User: My target is a STAS/SEC14 domain-containing protein from a Cytophagales bacterium: MYTKKNSIATILLVNFIFYPLSLSHPVGMEQKNLNLELDDSSTTVYWNFEKMYLYVHTKHFENSEQFRQSLELEKDILARKDGRKILYEINELIEMSKEDRAHIRDEHIPHLVRKGLKFMALVTPHQQVMKDVFVDTIRGTFAEEDLEIQFFDAIEEAEDWLKTK

The starting design is an 85-residue minibinder: MSRRTRAGIRAREEAVRAARRDGGDLQEAMRELLVYIAENVGLRSEEELDMVFMFYMLALGPDADDDDFDEDALRRDFRRAFRAR

Backbone model:
Amino acid sequence: MYTKKNSIATILLVNFIFYPLSLSHPVGMEQKNLNLELDDSSTTVYWNFEKMYLYVHTKHFENSEQFRQSLELEKDILARKDGRKILYEINELIEMSKEDRAHIRDEHIPHLVRKGLKFMALVTPHQQVMKDVFVDTIRGTFAEEDLEIQFFDAIEEAEDWLKTK
Amino acid sequence: MSRRTRAGIRAREEAVRAARRDGGDLQEAMRELLVYIAENVGLRSEEELDMVFMFYMLALGPDADDDDFDEDALRRDFRRAFRAR
């Protein structure tokens, strides 16, 4: 998909680096009330100062190491900000190995909960199906860890829900 | 989704929990749950099907990590049931 456009991408990068298009206004999440921590082709992570939540959008990761580094960043930011709320944007399926799934379930999420995470909003275009199918699974799997998880099909709705918490 | 379909999912999730608790056939309980979902929930794409599958594998906890647990067979049966609609 991306291979044939390398020359065009190089030209755009040179223009951004050596001929800054400095007048581009950042989209609201990067400069308004935001602390951008990571924004690359794989993952966007920022802290929302106004609404007091961690935003994570993992688009793709090339390997387990990159994935684990993004998880460590989540831990670091939530600890530094004493964060209780996270919003994951999940637009595409992210395939994970058994080892990465086990790490999320057995290490990462329990760690975040022990450090104070209470609310997790999952934004996905498949919100209705996920919500319908996983009502009991959410209650049975994560409710005992004192973590509340909910699905939404738009960021604004997830933000509204997190605001009530 | 209909009330009957929700009840069907709940019953099969309970069978999964019982198999985990009592040492029953977890593989078969999961297969029955996934096939039921494929046949009754109105999944709109293989992307939706794959996302449902991934979340169930996350939710199963350590039992999904056993060498004797055949995740590939479950994924195959789930996709087959979906495609047969």
């Amino acid at each position: 998909m991306y291979t044939k456009k390398n020359s065009i991408a190089t030209i755009l990068l040179v223009n951004f680096i050596f001929y800054p298009l400095s007048l581009s206004h950042p989209v609201g999440m990067e400069q308004k009330n935001l602390n951008l921590e990571l924004d690359d082709s794989s993952t966007t992570v920022y802290w929302n100062f106004e609404k007091m939540y961690l935003y994570v959008h993992t688009k793709h990761f090339e390997n387990s190491e990159q994935f684990r580094q993004s998880l460590e960043l989540e831990k670091d930011i939530l600890a530094r900000k004493d964060g209780r709320k996270i919003l994951y944007e999940i637009n595409e399926l992210i395939e994970m190995s058994k080892e990465d799934r086990a790490h999320i379930r057995d290490e990462h999420i329990p760690h975040l909960v022990r450090k104070g995470l209470k609310f997790m909003a999952l934004v996905t275009p498949h919100q209705q199906v996920m919500k319908d199918v996983f009502v009991d699974t959410i209650r049975g799997t994560f409710a005992e860890e004192d973590l509340e998880i909910q699905f939404f099909d738009a960021i604004e709705e997830a933000e509204d829900w997190l605001k009530t918490k | 989704m209909s009330r009957r379909t929700r009840a069907g999912i709940r019953a099969r999730e309970e069978a999964v929990r019982a198999a985990r608790r009592d040492g029953g056939d977890l593989q078969e309980a999961m297969r029955e749950l996934l096939v039921y979902i494929a046949e009754n929930v109105g999944l709109r794409s293989e992307e939706e099907l794959d996302m449902v599958f991934m979340f169930y594998m996350l939710a199963l906890g350590p039992d999904a990590d056993d060498d004797d647990f055949d995740e590939d067979a479950l994924r195959r049966d789930f996709r087959r049931a979906f495609r047969a609609r």

How does it sit?

Reply: All structures and binding effects here are computed predictions, with no experimental measurements behind them. Residues I number 90 or above are the target's; the others are the binder's.

Binder helix 3 lays Met51, Val52, Met54, Phe55, Tyr56 and Leu58 across a largely hydrophobic surface that includes Leu93, Met96, Ile104, Met130, Val133 and Phe134. Around it, Arg6, Asp65 and Glu71 form salt bridges with Asp132, Arg105 and Arg101, respectively.

User: In helix 3, Glu47 rests against His126, while Glu48 hydrogen-bonds to it and touches Val129. What does Glu47→Ile/Glu48→Asp do to binding?

Reply: Predicted binding becomes weaker. Ile47 only grazes His126, and the shorter Asp48 keeps the hydrogen bond but loses Val129. Looser packing may contribute, though neither change is isolated.

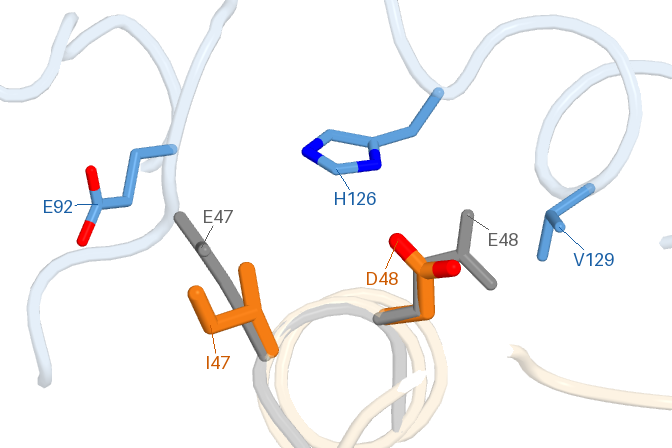
Glu47→Ile/Glu48→Asp near His126 and Val129, with the old binder overlaid on the new pose, old side chains gray, new ones orange and target residues blue. These views use one predicted model apiece and draw its polar contacts as dashes; the discussion ignores those that don't recur across predictions.

User: With those same glutamates beside His126, how does Glu47→Ile/Glu48→Ile compare with the reference, our best design so far?

Reply: It is predicted to bind more weakly. Ile48 lies against His126 but its side chain cannot hydrogen-bond, and Met51 loses that histidine. Both mutants share Ile47, whose branched shape may suit this helix poorly.

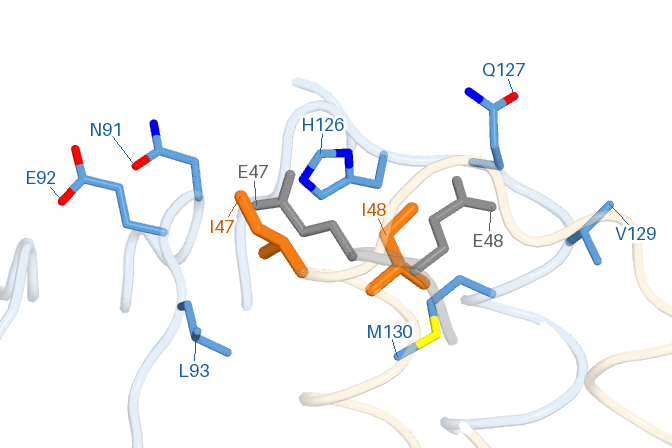
Glu47→Ile/Glu48→Ile near target Glu92, Leu93 and His126.

User: Farther along helix 3, Leu58 contacts Arg101 and Ile104. Should I prioritize Glu48→Ala/Leu58→Ala?

Reply: No, predicted binding falls. Ala48 touches His126 without the hydrogen bond, Ala58 makes no lasting contact, and the binder shifts. Alanine is probably too small to fill the leucine's place, though either change could contribute.

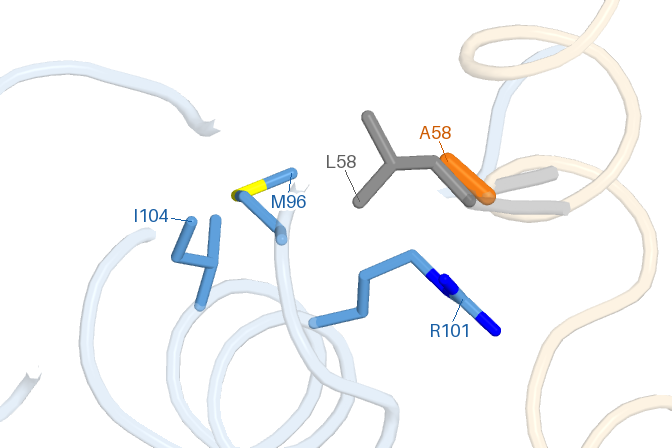
Leu58→Ala near target Met96, Arg101 and Ile104.

User: Met54 sits on Leu93 and Met96, and Glu71 in helix 4 touches Lys98 and pairs with Arg101. Does Met54→Ile/Glu71→Ile make a better or worse binder?

Reply: A worse one, by prediction. Ile54 hardly reaches Leu93, and Ile71 only brushes Arg101. Asp65 picks up a salt bridge to Arg101, apparently too little to offset the lost packing and charge pairing.

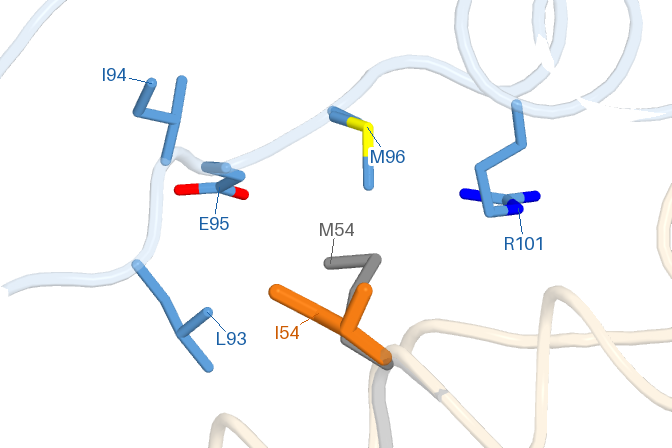
Met54→Ile near target Leu93 and Met96.

User: Tyr56 lies against Val133 and Phe134, and Leu58 against Arg101 and Ile104. After Tyr56→Pro/Leu58→Arg, is binding more or less avid?

Reply: Far less avid, the prediction suggests, with no reliable pose to read contacts from. Proline probably disrupts helix 3, and arginine would bring positive charge up against Arg101.

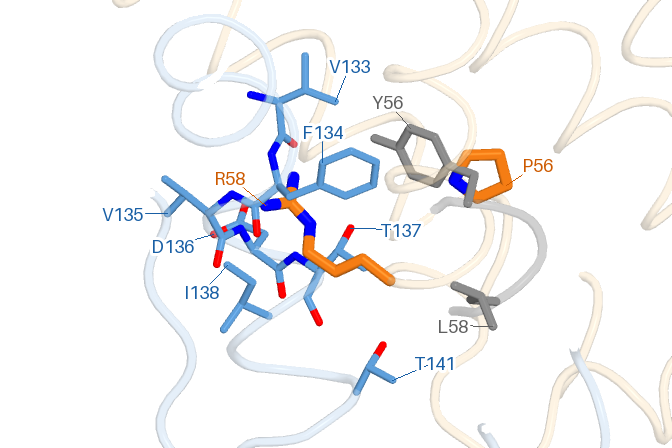
Tyr56→Pro/Leu58→Arg overlaid on the earlier pose, near target Val133, Phe134 and Thr137.

User: Glu13 in helix 1 hydrogen-bonds to Thr137, and Met54 covers Leu93 and Met96. What follows from Glu13→Leu/Met54→Tyr?

Reply: Predicted binding is essentially unchanged. Leu13 scarcely meets Thr137, while Tyr54 keeps both partners and adds Arg101. Elsewhere, Met51 gains Ile90 and Phe55 loses Phe151, so gains and losses may cancel.

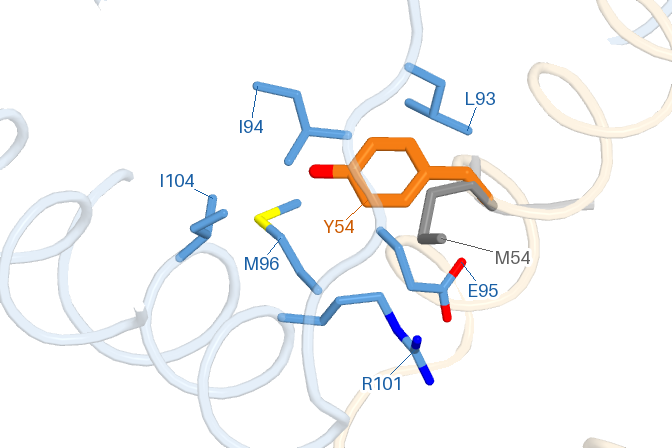
Met54→Tyr near target Leu93, Met96 and Arg101.

User: In the loops, Met1 touches Asp132 and Val41 grazes Val133. How does Met1→Asn/Val41→Tyr compare?

Reply: It is expected to bind much as the reference does. Asn1 has no steady partner, while Tyr41 meets Val129 and hydrogen-bonds to Asp132, perhaps trading one peripheral contact for another.

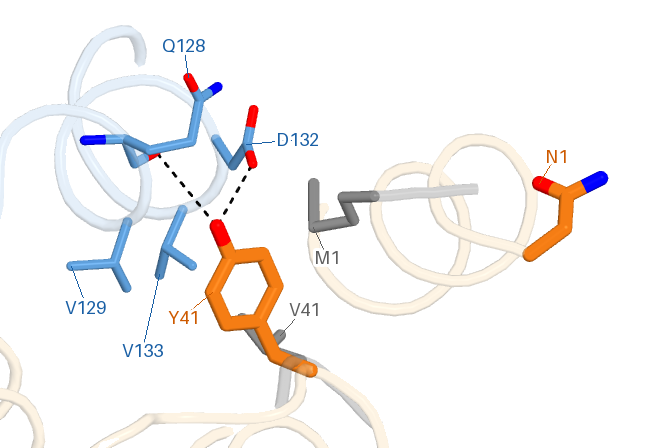
Met1→Asn/Val41→Tyr near target Val129, Asp132 and Val133.

User: Arg6 in helix 1 pairs with Asp132, and loop residue Asp65 pairs with Arg105 close to Asp106. Is Arg6→Lys/Asp65→Glu a priority?

Reply: Not particularly; computed binding stays about level. Lys6 only brushes Asp132, and Glu65 skims Lys98 and Ala102. Both salt bridges go, suggesting they add little, as is common where water competes for the charges.

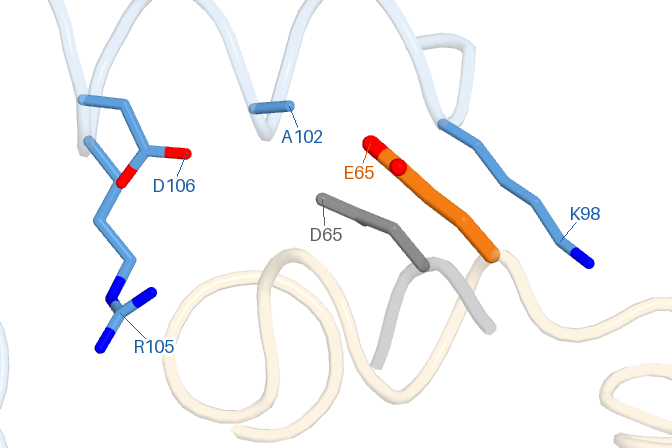
Asp65→Glu near target Lys98, Ala102, Arg105 and Asp106.

User: Met57 and Leu58 both lean on Arg101 from helix 3. Is Met57→Glu/Leu58→Asp better or worse?

Reply: Far worse in the prediction, and no dependable pose emerges. Acids might seem to suit an arginine, but the old residues probably cover its hydrocarbon stem and nearby Ile104, where burying charges would be costly.

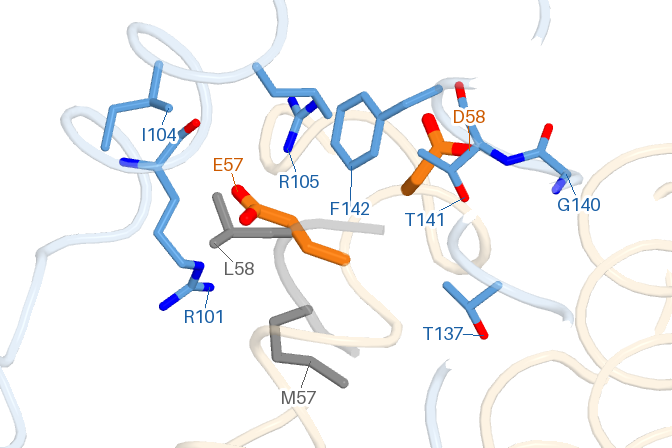
Met57→Glu/Leu58→Asp overlaid on the earlier pose, near target Arg101, Ile104 and Arg105.

User: Glu13 bonds to Thr137, and Tyr56 contacts Val133 and Phe134. Does Glu13→Gln/Tyr56→Leu bind more or less avidly?

Reply: Apparently neither, as modelled. Gln13 hydrogen-bonds to the Val133 backbone and touches Asp136, while Leu56 retains Val133. Position 56 seems able to do without an aromatic ring.

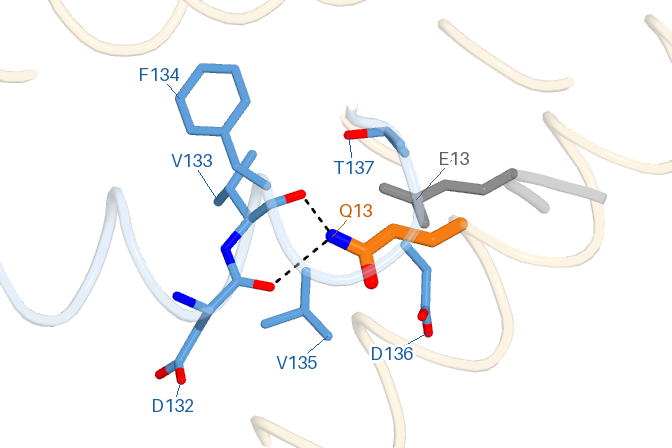
Glu13→Gln near target Val133, Asp136 and Thr137.

User: Returning to Glu48, on His126 and Val129, and Leu58, on Arg101 and Ile104, what does Glu48→Asp/Leu58→Met do?

Reply: Predicted binding stays about the same. Both new residues keep those partners, and methionine plausibly supplies the same greasy bulk as leucine. Tolerance of Asp48 here also casts suspicion on Ile47 in the first mutant.

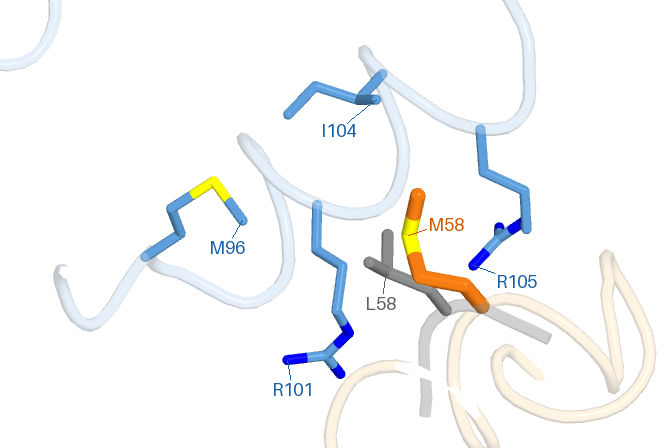
Leu58→Met near target Arg101 and Ile104.

User: Ile37 in helix 2 barely reaches Val133, and Glu13 has its bond to Thr137. How does Glu13→Leu/Ile37→Ala compare?

Reply: It is predicted to bind far more tightly, and becomes the reference. Leu13 settles against Asp136 and Thr137, Arg17 hydrogen-bonds to the Asp136 backbone, and Met51 reaches Ile90. Leu13 brought no gain alongside Tyr54, so the smaller Ala37 may let the helices reseat. It has no steady target contact, however, and the contacts alone don't explain so large a gain.

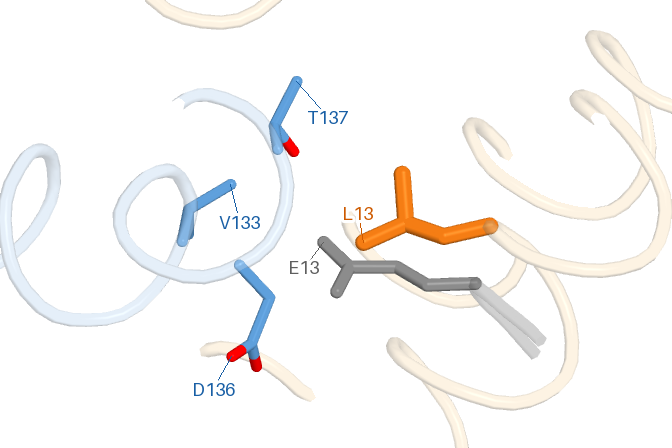
Glu13→Leu near target Val133, Asp136 and Thr137.

User: In this reference, Met51 touches Ile90, and Phe55 rests on Met130 and Phe134. Should I prioritize Met51→Glu/Phe55→Met?

Reply: No, predicted binding falls sharply. The binder shifts, with Glu51 against Glu92 and Ile94, and Met55 against Ile90, Thr124 and Phe134. An acid beside hydrophobic residues and another acid is a likely problem, though losing the ring may also matter.

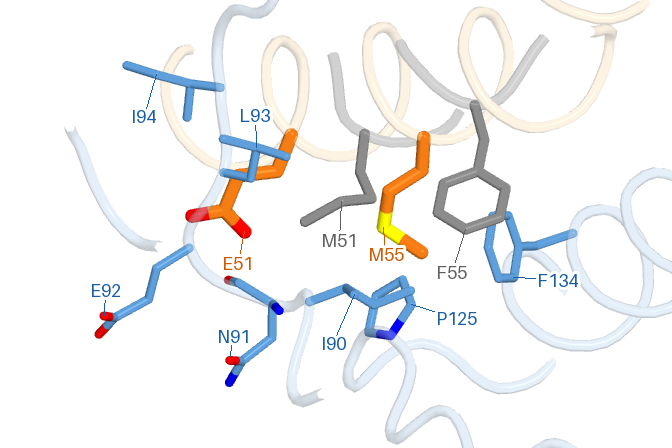
Met51→Glu/Phe55→Met near target Ile90, Glu92, Ile94 and Phe134.

User: Leu13 contacts Asp136 and Thr137, while Ala59 in helix 3 just skims Arg105, Thr137 and Thr141. Is Leu13→Glu/Ala59→Leu better or worse?

Reply: A better binder by prediction, so it becomes the reference, keeping Ala37. Leu59 nestles against Phe134, Thr137, Ile138 and Thr141. The restored Glu13 hydrogen-bonds to Thr137, and Arg17 to Thr141. Leucine probably fills space that alanine left open, though those bonds may share the credit.

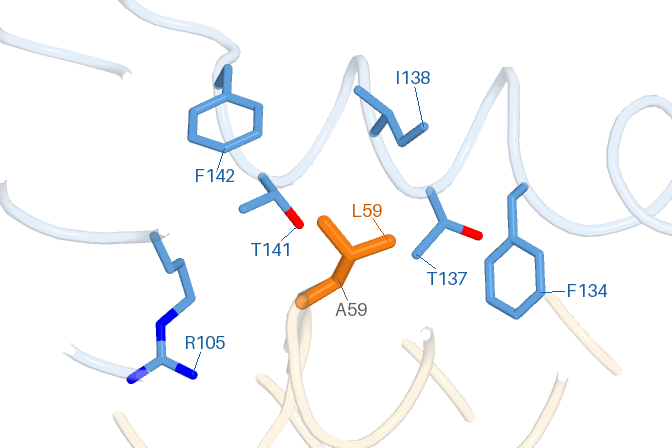
Ala59→Leu near target Phe134, Thr137, Ile138 and Thr141.

User: Glu47 now grazes His126, and Phe55 contacts Ile90, Met130, Phe134 and Phe151. After Glu47→Met/Phe55→Trp, is binding more or less avid?

Reply: Modelled binding looks unchanged. Met47 lies against His126, and Trp55 adds Ile138 to the old partners, but Glu48 loses His126 and other edge contacts slip. There seems to be room for a larger ring, without a clear reward.

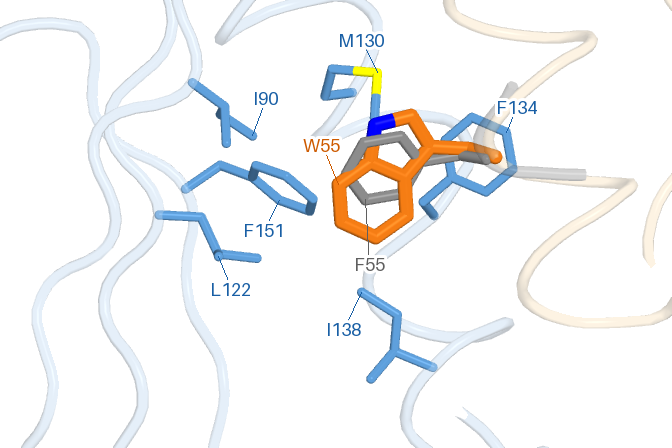
Phe55→Trp near target Ile90, Met130, Phe134, Ile138 and Phe151.

User: With Phe55 in that same pocket and Glu71 paired with Arg101, what is the consequence of Phe55→Leu/Glu71→Asp?

Reply: Little, for predicted binding. Leu55 keeps only Phe134, and Asp71 preserves the salt bridge. New pairings, Arg20 with Asp106 and Arg75 with Glu95, may help make up for the smaller hydrophobic side chain.

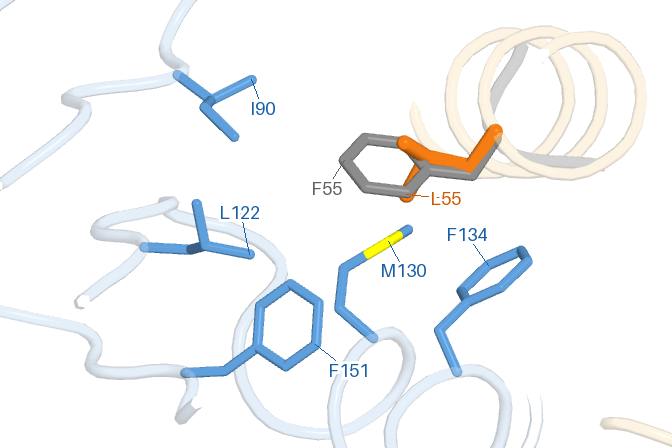
Phe55→Leu near target Ile90, Met130, Phe134 and Phe151.

User: Glu48 rests on His126 and Val129, and Phe55 still occupies its pocket. How does Glu48→Asn/Phe55→Gln compare?

Reply: It is predicted to bind far more weakly than the reference. Asn48 moves to Gln127, Gln55 keeps only Phe134, and Arg17 loses its bond to Thr141. Leu55 was tolerated with the same partner, so polarity in the pocket is a likely cause, although Asn48 may contribute.

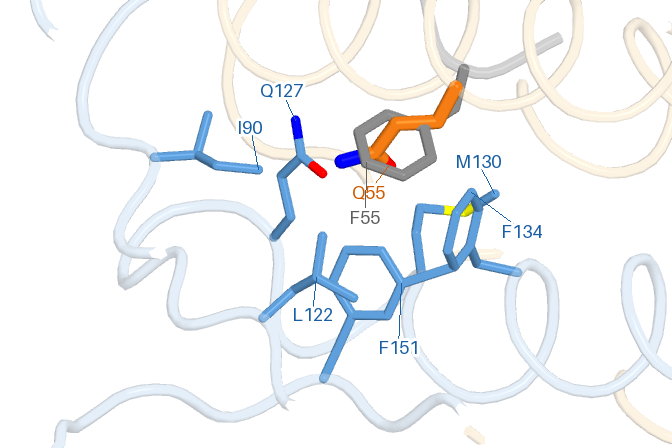
Phe55→Gln near target Ile90, Met130, Phe134 and Phe151.

User: Loop residues Ala64 and Asp66 make backbone hydrogen bonds to Lys98, and Ala64 touches Glu99. Should I prioritize Ala64→Tyr/Asp66→Glu?

Reply: There is no particular reason to; expected binding is comparable. Tyr64 keeps Glu99 and Glu66 keeps its backbone bond, while position 64 and Asp67 lose their links to Lys98. This loop seems forgiving.

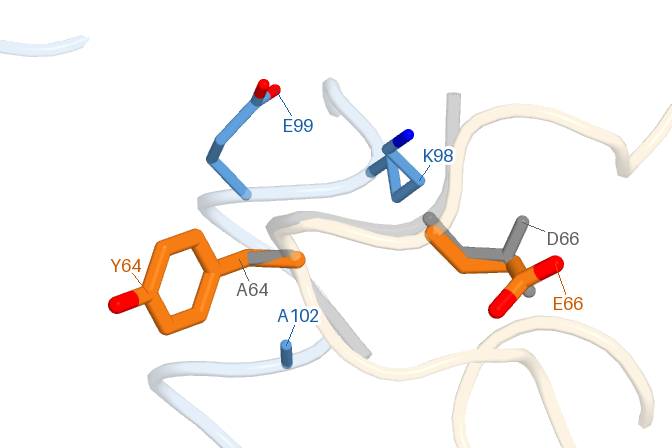
Ala64→Tyr/Asp66→Glu near target Lys98, Glu99 and Ala102.

User: Which design comes out best overall?

Reply: The one carrying Ile37→Ala/Ala59→Leu, with position 13 back to glutamate. It is predicted to bind far better than the start, with a confidently modelled interface.

Its sequence is: MSRRTRAGIRAREEAVRAARRDGGDLQEAMRELLVYAAENVGLRSEEELDMVFMFYMLLLGPDADDDDFDEDALRRDFRRAFRAR

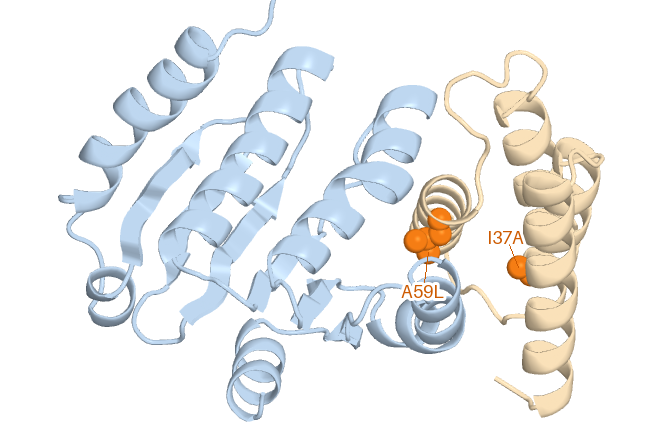
The whole final complex, with the target pale blue, the binder pale orange, and Ile37→Ala and Ala59→Leu as orange spheres.

User: What does this target want from a binder?

Reply: The predictions favor a hydrophobic face on helix 3: Met51 by Ile90 and Met130, methionine or tyrosine at 54 over Leu93 and Met96, and phenylalanine, tryptophan or leucine at 55 against Phe134. They also favor leucine or methionine at 58 by Arg101 and Ile104, and Leu59 reaching toward Ile138 and Thr141. The best design supports this face with a small Ala37, hydrogen bonds from Glu13 and Arg17, and an acid at 71 facing Arg101. The loop positions tried are more permissive.

They disfavor mutants with charged or polar residues at 51, 55 or 58, alanine at 58, proline within helix 3, or isoleucine at 47 or at 54 and 71 together. Because the changes come in pairs, each preference for a single position remains an inference.